The antibody covers a patch of a helix-turn-helix domain-containing protein from Actinomycetes, made up of a short helix and the loops on either side of it. Arginines stand out from this surface, with glycines, alanines and a valine lying between them.

The target sequence is MYHSAIKNLMPDARRQLASRLRAMRLARFLTQHDLSERSGLGRATIARIEAGVTAPRMRTVRALAQALDVAPGELVPDPESLWREGL

The starting Fv is VH: EVQLVESGGGLVQPGGSLRLSCAASGYTFSGYPMNWVRQAPGKGLEWMGWIVGGDGSTIYADSVKGRFTFSLDTSKSTAYLQMNSLRAEDTAVYYCARDPSYNDGSYWGQGTLVTVSS VL: DIQMTQSPSSLSASVGDRVTITCKASQNVNDELAWYQQKPGKAPKALIYSADSLQSGVPYRFSGSGSGTDFTLTISSLQPEDFATYYCQQQHDLPLTFGQGTKVEIK

Backbone model:
């Protein structure tokens, strides 16, 4: 039975966040550098999140949401899918 | 269980080319950036750039941009570093490495030595 | 580019001593800083990520602190196996950059 792919929410949640973040950024005609300036986050951090390889901290999601003028839940509808162990 | 093994280092003349390999085992190749880091003899660590397995996006440090190319072959779980127009200052041990991360460890290969000398 | 400057460049200490190494960034890097240990002839090994988070399998005598531009790695009671060179690396902005290293020698 292929259990790990179905039950592993962290990789799926990271990919979904990456896709939403990229879509919202491009819809506003922002480069990753522009989003870095707006959010105060490093360009490397934004690049890792958009690559789907990092589960950002809650404060990072809030900074991105504020920079994009959206509610954090629009980026991460299910916060427990990203931070099962942290918060 | 996760291992990274670099190979392909050796002696090359200035202006020459060399391809390094970084073979990965014990994990899914996608997910984390694969970094290339070098260390000249007796010197500190220098980040040269990364490649991301998902979309193949790359970032290069200015010191190597235009001369070095990163690539992946996911079917072989191997990353490649193509080095062209080599200079004496490229003499170093070359490492491939995964970043430290909140949810997973950090892994480095043992390195492969490249010597650029006439 | 963000320049990382470590202090001291080298130090000698006895087994059991408290050792402190500092790393200063030329610009704010938030908490996006890693610490590595490298023994002669070996690849670096990650000790700390996100400034203060201990990597799995690393002894509790290692700790990290700081944010913004000023960061510290502390070894609370130096052991013989801690003889190595230590590097910080900012992971905030591109290119990623390392400090120049701190060599720790055991008397």
């Amino acid at each position: 039975m292929y259990h790990s792919a179905i039950k592993n929410l962290m990789p799926d949640a990271r990919r979904q966040l990456a896709s939403r973040l990229r879509a919202m950024r491009l819809a506003r005609f922002l480069t990753q550098h522009d989003l870095s300036e707006r959010s105060g986050l490093g360009r490397a951090t934004i690049a890792r999140i958009e690559a789907g390889v990092t589960a950002p901290r809650m404060r990072t999601v809030r900074a991105l949401a504020q920079a994009l003028d959206v509610a954090p839940g629009e980026l991460v509808p299910d916060p427990e899918s990203l931070w099962r162990e942290g918060l | 269980e996760v291992q990274l093994v670099e190979s392909g280092g050796g002696l090359v003349q200035p202006g020459g080319s060399l391809r390094l390999s970084c073979a990965a085992s014990g994990y899914t190749f996608s997910g984390y950036p694969m970094n290339w880091v070098r260390q000249a003899p007796g010197k500190g660590l220098e980040w040269m750039g990364w490649i991301v397995g998902g979309d193949g996006s790359t970032i290069y440090a200015d010191s190597v941009k235009g001369r070095f190319t990163f690539s992946l072959d996911t079917s072989k779980s191997t990353a490649y570093l193509q080095m062209n127009s080599l200079r004496a200052e490229d003499t170093a041990v070359y490492y491939c490495a995964r970043d430290p991360s909140y949810n997973d460890g950090s892994y480095w290969g043992q390195g492969t030595l490249v010597t650029v000398s006439s | 580019d963000i320049q990382m400057t470590q202090s001291p460049s080298s130090l000698s200490a006895s087994v059991g001593d408290r050792v402190t190494i500092t790393c200063k960034a030329s610009q704010n890097v938030n908490d996006e800083l890693a610490w590595y240990q490298q023994k002669p002839g070996k690849a670096p090994k990650a000790l700390i990520y996100s400034a203060d988070s201990l990597q799995s399998g690393v002894p509790y005598r290692f700790s990290g602190s700081g944010s913004g531009t000023d960061f510290t790695l502390t070894i609370s009671s130096l052991q013989p196996e801690d003889f190595a060179t230590y590097y910080c690396q900012q992971q905030h902005d591109l290119p990623l950059t390392f400090g120049q290293g701190t060599k720790v020698e055991i008397k």

All structures and binding effects here are computed estimates, and none has been tested at the bench. Numbering runs sequentially along each chain. Antibody residues are marked VH or VL, and unmarked ones belong to the target.

The first mutant changes VH tryptophan 50 to alanine in CDR-H2, where the indole lies against Ala44 and Arg48. In the model it looks like a far worse binder than the starting design. No reliable pose emerges, presumably because a methyl group cannot replace the ring's broad packing surface.

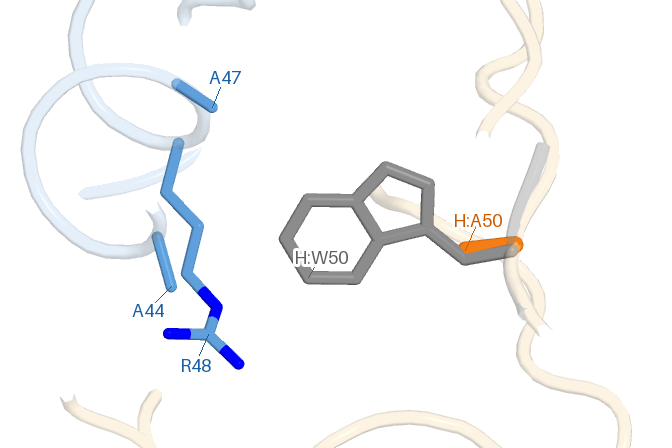
VH tryptophan 50 to alanine, laid onto the earlier pose near Ala44, Ala47 and Arg48, with the old side chain gray, the new one orange and the target blue. These views use one predicted model apiece and draw its polar contacts as dashes; a bond that most other predictions lack is treated as absent in the text.

VL aspartate 93 to glutamine alters a CDR-L3 residue that only grazes Arg43 and Ala44. Carrying it, the antibody is predicted to bind more weakly. Its placement becomes uncertain, which suggests that a negative charge near Arg43 helps even without close contact.

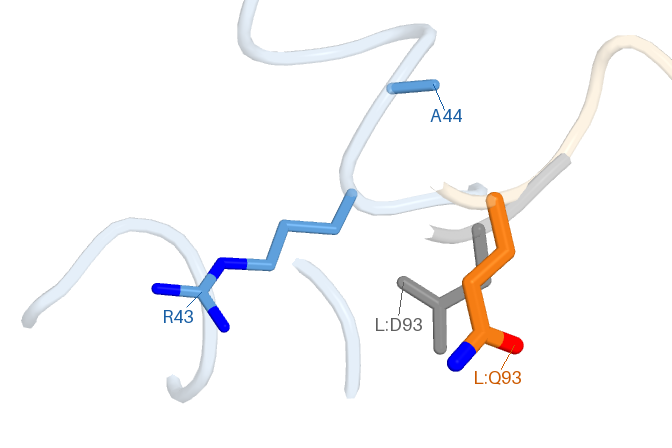
VL aspartate 93 to glutamine, with Arg43 and Ala44.

In CDR-L2, VL serine 50 to tyrosine enlarges a residue that brushes Arg57. With this mutation, predicted affinity is preserved. The ring settles against Arg57, apparently to little benefit, and the serine stays.

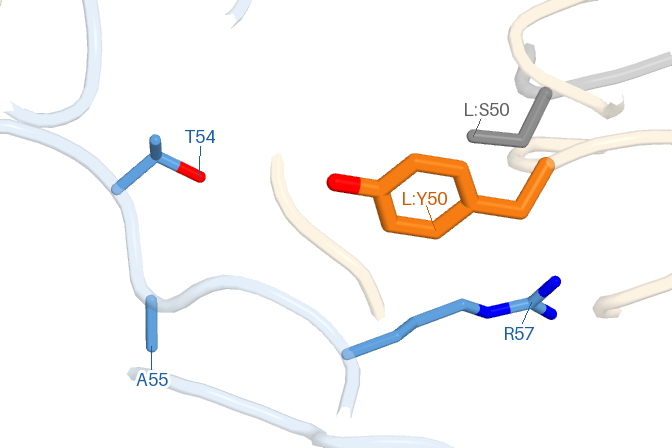
VL serine 50 to tyrosine, with Thr54, Ala55 and Arg57.

VL histidine 92 to serine removes a ring that rests on Leu41 and Gly42, at a position whose backbone hydrogen-bonds to those of Arg43 and Ala44. The mutant looks like a better binder in the model and becomes the working design. The ring's packing goes, but the backbone bonds remain, and VL Asp93 gains a hydrogen bond to the Arg43 backbone. A smaller side chain may let CDR-L3 sit more snugly.

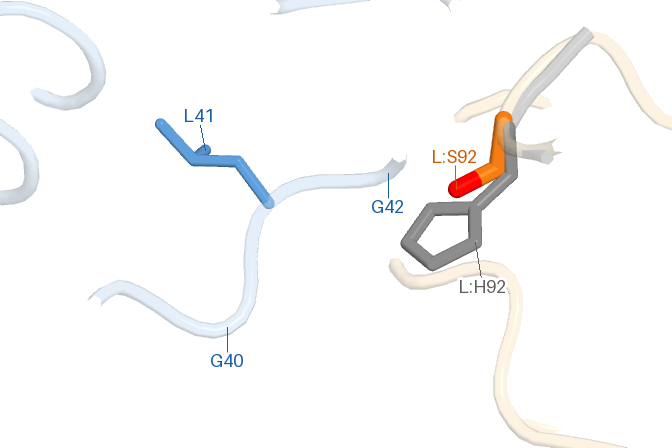
VL histidine 92 to serine, with Gly40, Leu41 and Gly42.

VH tryptophan 50 to isoleucine puts a branched aliphatic group where the indole meets Ala44 and Arg48. The antibody is expected to be a much weaker binder than the working design. As with alanine, no dependable pose is found, so hydrophobicity alone seems insufficient without the large, flat ring.

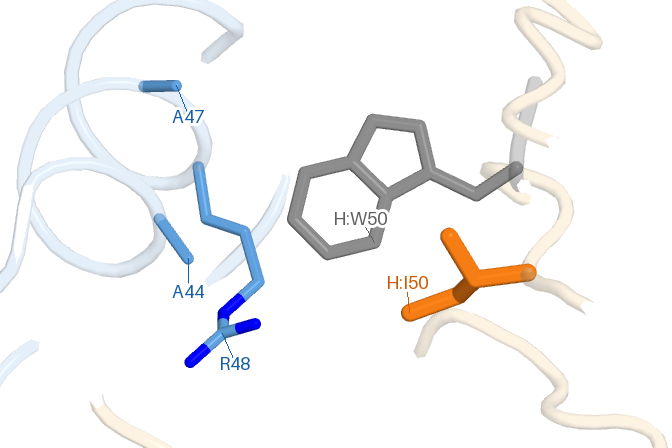
VH tryptophan 50 to isoleucine, with Ala44, Ala47 and Arg48.

VL aspartate 93 to tyrosine replaces a residue that now packs against Arg43, forms a salt bridge with it and hydrogen-bonds to its backbone. Computed affinity slips. The tyrosine lies on Leu41 and Gly42 instead, and neighboring VL Leu94 loses its own backbone hydrogen bond to Arg43. Like glutamine, tyrosine lacks the charge that this arginine seems to favor.

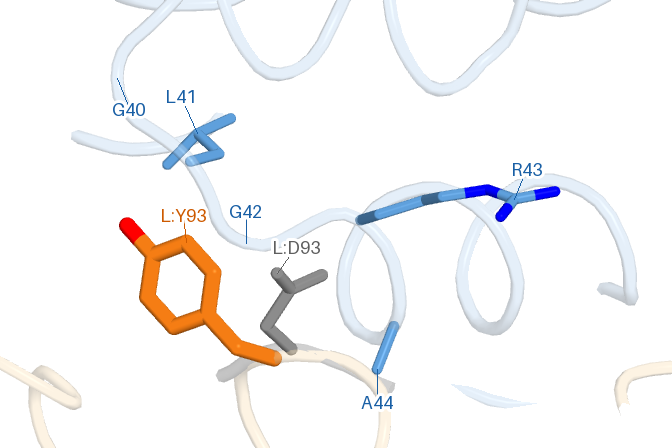
VL aspartate 93 to tyrosine, with the stretch from Gly40 to Ala44.

Next door, VL leucine 94 to isoleucine reshapes a residue that touches Ala44 and makes that backbone bond to Arg43. The modeled mutant looks neither better nor worse than the working design. Isoleucine gives up both contacts and packs on Arg43, apparently an even trade, so leucine is retained.

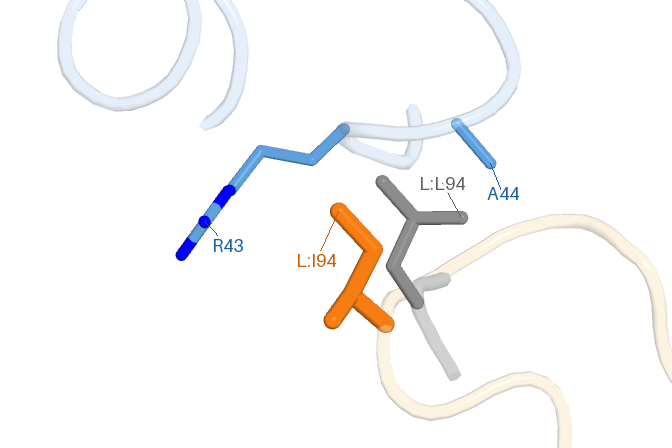
VL leucine 94 to isoleucine, with Arg43 and Ala44.

One mutant combines VH serine 30 to tryptophan, VH tyrosine 102 to lysine and VH asparagine 103 to glutamate. The serine skims Val53, while in CDR-H3 the tyrosine packs on Glu85 and the asparagine just reaches it. Carrying all three, the antibody is predicted to bind more weakly. Neither tryptophan nor lysine finds a steady partner, and the new glutamate sits close to Glu85. Lost packing and charge repulsion could both contribute.

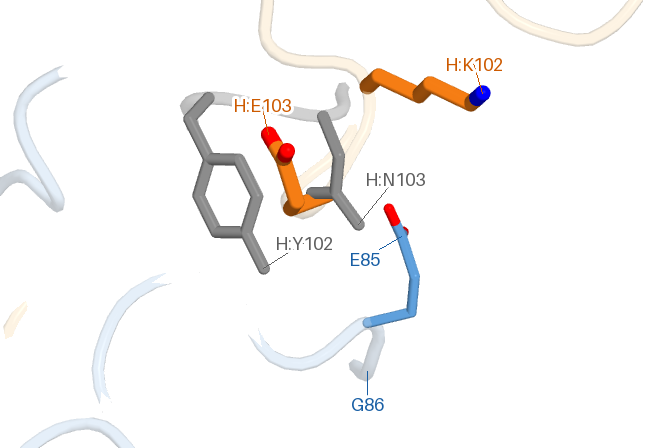
VH tyrosine 102 to lysine and VH asparagine 103 to glutamate near Glu85 and Gly86, with the old binder laid onto the new pose.

In CDR-L1, VL glutamate 32 to tryptophan replaces a hydrogen-bonding partner of Thr45. Here the predicted affinity falls. The tryptophan also bonds to Thr45 and packs on it and Thr54, while the antibody shifts and picks up contacts elsewhere. These gains do not explain the decline, though losing an acid on so basic a surface might.

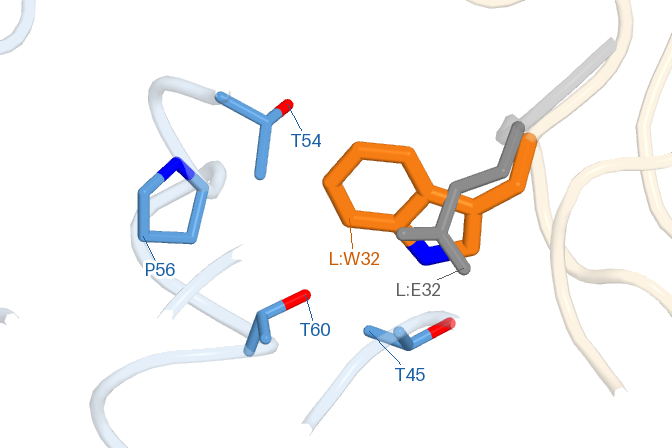
VL glutamate 32 to tryptophan near Thr45, Thr54, Pro56 and Thr60, with the old binder laid onto the new pose.

VL leucine 94 to phenylalanine brings an aromatic ring to the position that packs on Ala44 and bonds to the Arg43 backbone. This looks like a far better binder in the model and becomes the working design. Phenylalanine keeps the hydrogen bond and covers both Arg43 and Ala44, where leucine and isoleucine each covered one. The pose adjusts, bringing VH Trp50 onto Ala47 and VH Tyr102 onto Val53 and Thr54, so the ring may improve the fit of both chains.

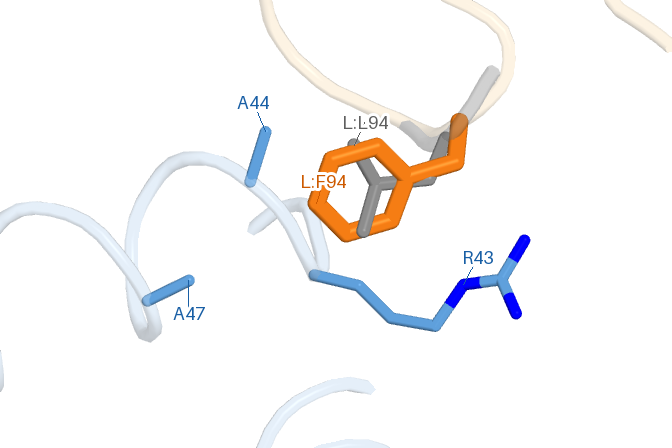
VL leucine 94 to phenylalanine, with Arg43, Ala44 and Ala47.

VH aspartate 99 to asparagine neutralizes the CDR-H3 residue that forms a salt bridge with Arg48. The antibody is expected to bind more weakly than the working design. The amide has no stable contact, and VH Tyr102 moves from Val53 and Thr54 to Ala55. New backbone hydrogen bonds from VL Ser50 and VL Ser92 apparently fail to compensate in this setting.

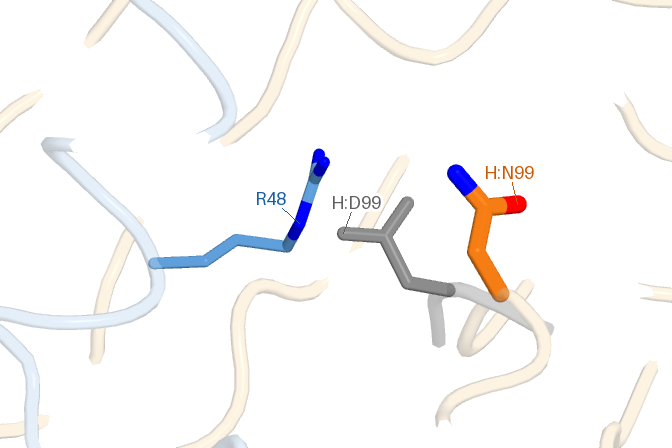
VH aspartate 99 to asparagine, with Arg48.

VH tyrosine 27 to leucine changes a CDR-H1 residue with no lasting target contact. Modeled affinity is essentially unchanged. Leucine makes no steady contact either, and slackened packing on Thr45 and Thr54 elsewhere seems to cost little. The tyrosine stays.

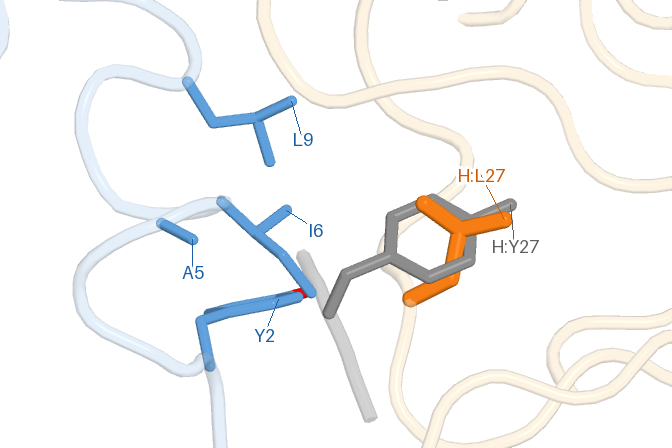
VH tyrosine 27 to leucine, with the target's Tyr2, Ala5, Ile6 and Leu9.

Another mutant joins VH glycine 31 to glutamine, VH asparagine 103 to histidine and VL serine 92 to asparagine. The glycine lightly touches Ala51 and Val53, the asparagine skims Arg14, Glu85 and Gly86, and the serine pairs backbones with Arg43 and Ala44. It looks like a worse binder in the model. VL Asn92 adds a hydrogen bond to the Gly42 backbone, but the other new residues remain peripheral. As the pose shifts, VH Trp50 leaves Ala44, and VH Pro33 replaces VH Tyr32 and VH Tyr102 against Val53. That lost packing may outweigh the new bond, though no single mutation can be blamed.

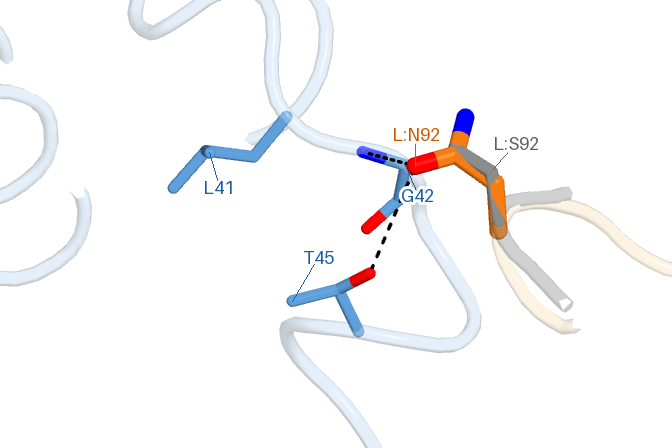
VL serine 92 to asparagine, with Leu41, Gly42 and Thr45.

VH asparagine 103 to arginine comes with VL aspartate 31 to serine and VL phenylalanine 94 to leucine. The asparagine is peripheral, the aspartate forms salt bridges with Arg57 and Arg59, and the phenylalanine covers Arg43 and Ala44. Carrying these, the antibody is predicted to bind far more weakly. The arginine reaches Leu87, but the serine merely brushes Arg59 and the leucine holds only Ala44. Undoing the phenylalanine's gain probably accounts for part of the drop, and the missing salt bridges may add to it.

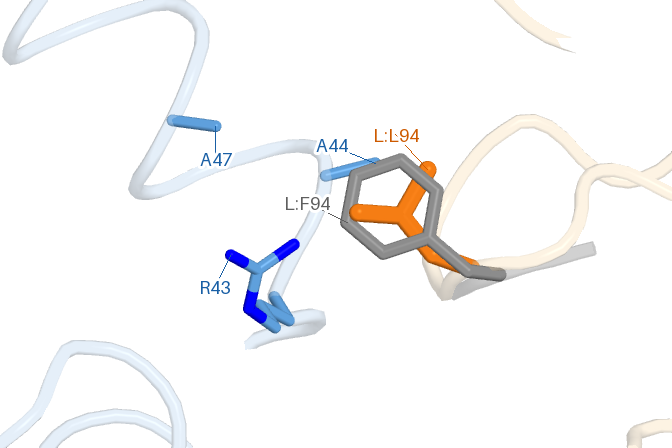
VL phenylalanine 94 to leucine, with Arg43, Ala44 and Ala47.

VH proline 33 to leucine, VH aspartate 99 to asparagine and VH tyrosine 102 to isoleucine are made together. The proline now only grazes Val53, the aspartate pairs with Arg48, and the tyrosine packs on Arg48, Val53 and Thr54. Predicted affinity climbs, and this becomes the working design. In a shifted pose, the leucine covers Arg48 and Val53, the asparagine hydrogen-bonds to the Val53 backbone, and the isoleucine reaches Met10 and Ala55. VH Val52 also meets Ala51. The asparagine was unfavorable alone, so its new neighbors may give it a role or simply outweigh its cost.

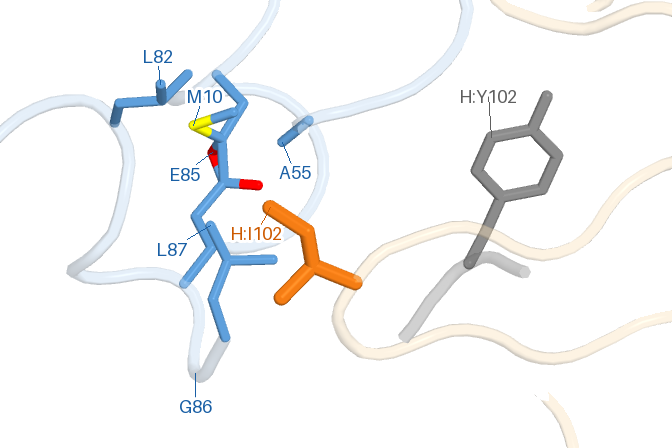
VH tyrosine 102 to isoleucine near Met10, Ala55, Leu82 and Glu85, with the old binder laid onto the new pose.

VL glutamate 32 to arginine is combined with VL aspartate 52 to serine and VL serine 92 to valine. The glutamate engages Thr45 and now Arg48, the aspartate pairs with Arg57, and the serine's backbone bonds to Arg43, Ala44 and Thr45. The modeled mutant looks like a far worse binder than the working design. It has no convincing pose. Removing two acids and adding a positive charge opposite arginines is a plausible cause, although the valine may also contribute.

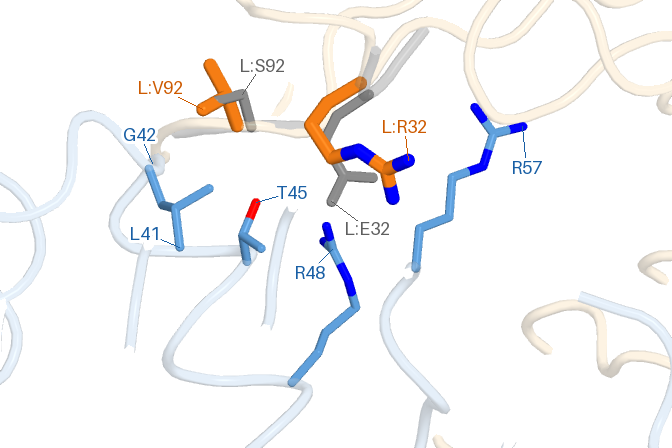
VL glutamate 32 to arginine and VL serine 92 to valine, laid onto the earlier pose near Gly42, Thr45, Arg48 and Arg57.

VH tyrosine 32 to asparagine accompanies VH asparagine 99 to tyrosine and VL serine 92 to proline. The tyrosine brushes Val53, the asparagine bonds to its backbone, and the serine pairs with the backbone from Arg43 to Thr45. With these mutations, the antibody is expected to bind more weakly. Proline preserves the backbone pairing and VH Asn32 still skims Val53, but VH Tyr99 finds no steady partner. VH Leu33 comes off Arg48, and contacts with Arg43 and Arg57 loosen, perhaps outweighing a new salt bridge between VH Asp104 and Arg14.

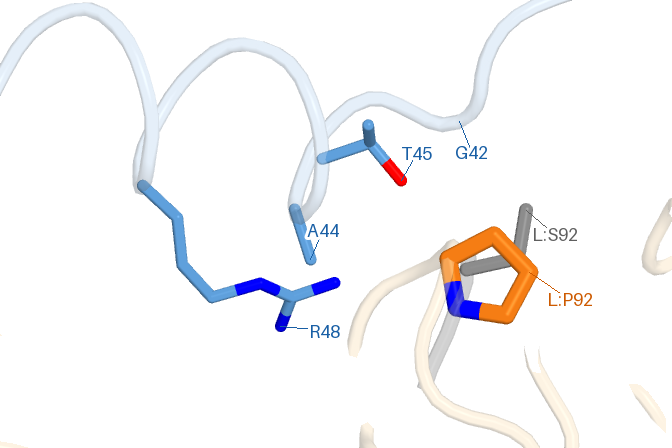
VL serine 92 to proline, with Gly42, Ala44, Thr45 and Arg48.

The best design overall therefore carries VL Ser92 and Phe94 with VH Leu33, Asn99 and Ile102. It has a confidently modeled interface and is predicted to bind far better than the starting antibody.

Its sequence is VH: EVQLVESGGGLVQPGGSLRLSCAASGYTFSGYLMNWVRQAPGKGLEWMGWIVGGDGSTIYADSVKGRFTFSLDTSKSTAYLQMNSLRAEDTAVYYCARNPSINDGSYWGQGTLVTVSS VL: DIQMTQSPSSLSASVGDRVTITCKASQNVNDELAWYQQKPGKAPKALIYSADSLQSGVPYRFSGSGSGTDFTLTISSLQPEDFATYYCQQQSDFPLTFGQGTKVEIK

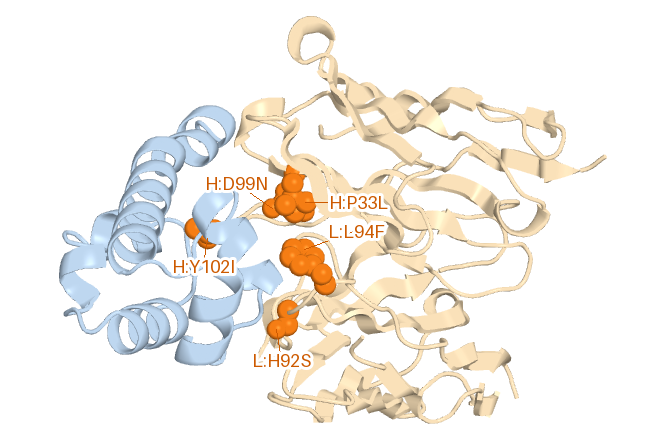
The whole final complex, with the target pale blue, the antibody pale orange and the side chains that differ from the start as orange spheres.

For this target, the predictions favor large aromatic rings over the helix face formed by Arg43, Ala44, Ala47 and Arg48, supplied by tryptophan at VH 50 and phenylalanine at VL 94. They also favor acids facing the arginines: VL Asp93 at Arg43, VL Glu32 at Arg48, VL Asp31 at Arg57 and Arg59, and VL Asp52 at Arg57, although the last two were changed only in combinations. Serine suits VL 92, where the backbone does the binding. On the VH side, Leu33, Asn99 and Ile102 are favored as a set, with aliphatic packing on Arg48, Val53, Met10 and Ala55 around a hydrogen bond to the Val53 backbone. The models argue against swapping either aromatic ring for an aliphatic group, stripping or reversing the VL acids, neutralizing VH Asp99 on its own and, less certainly, placing an acid beside Glu85.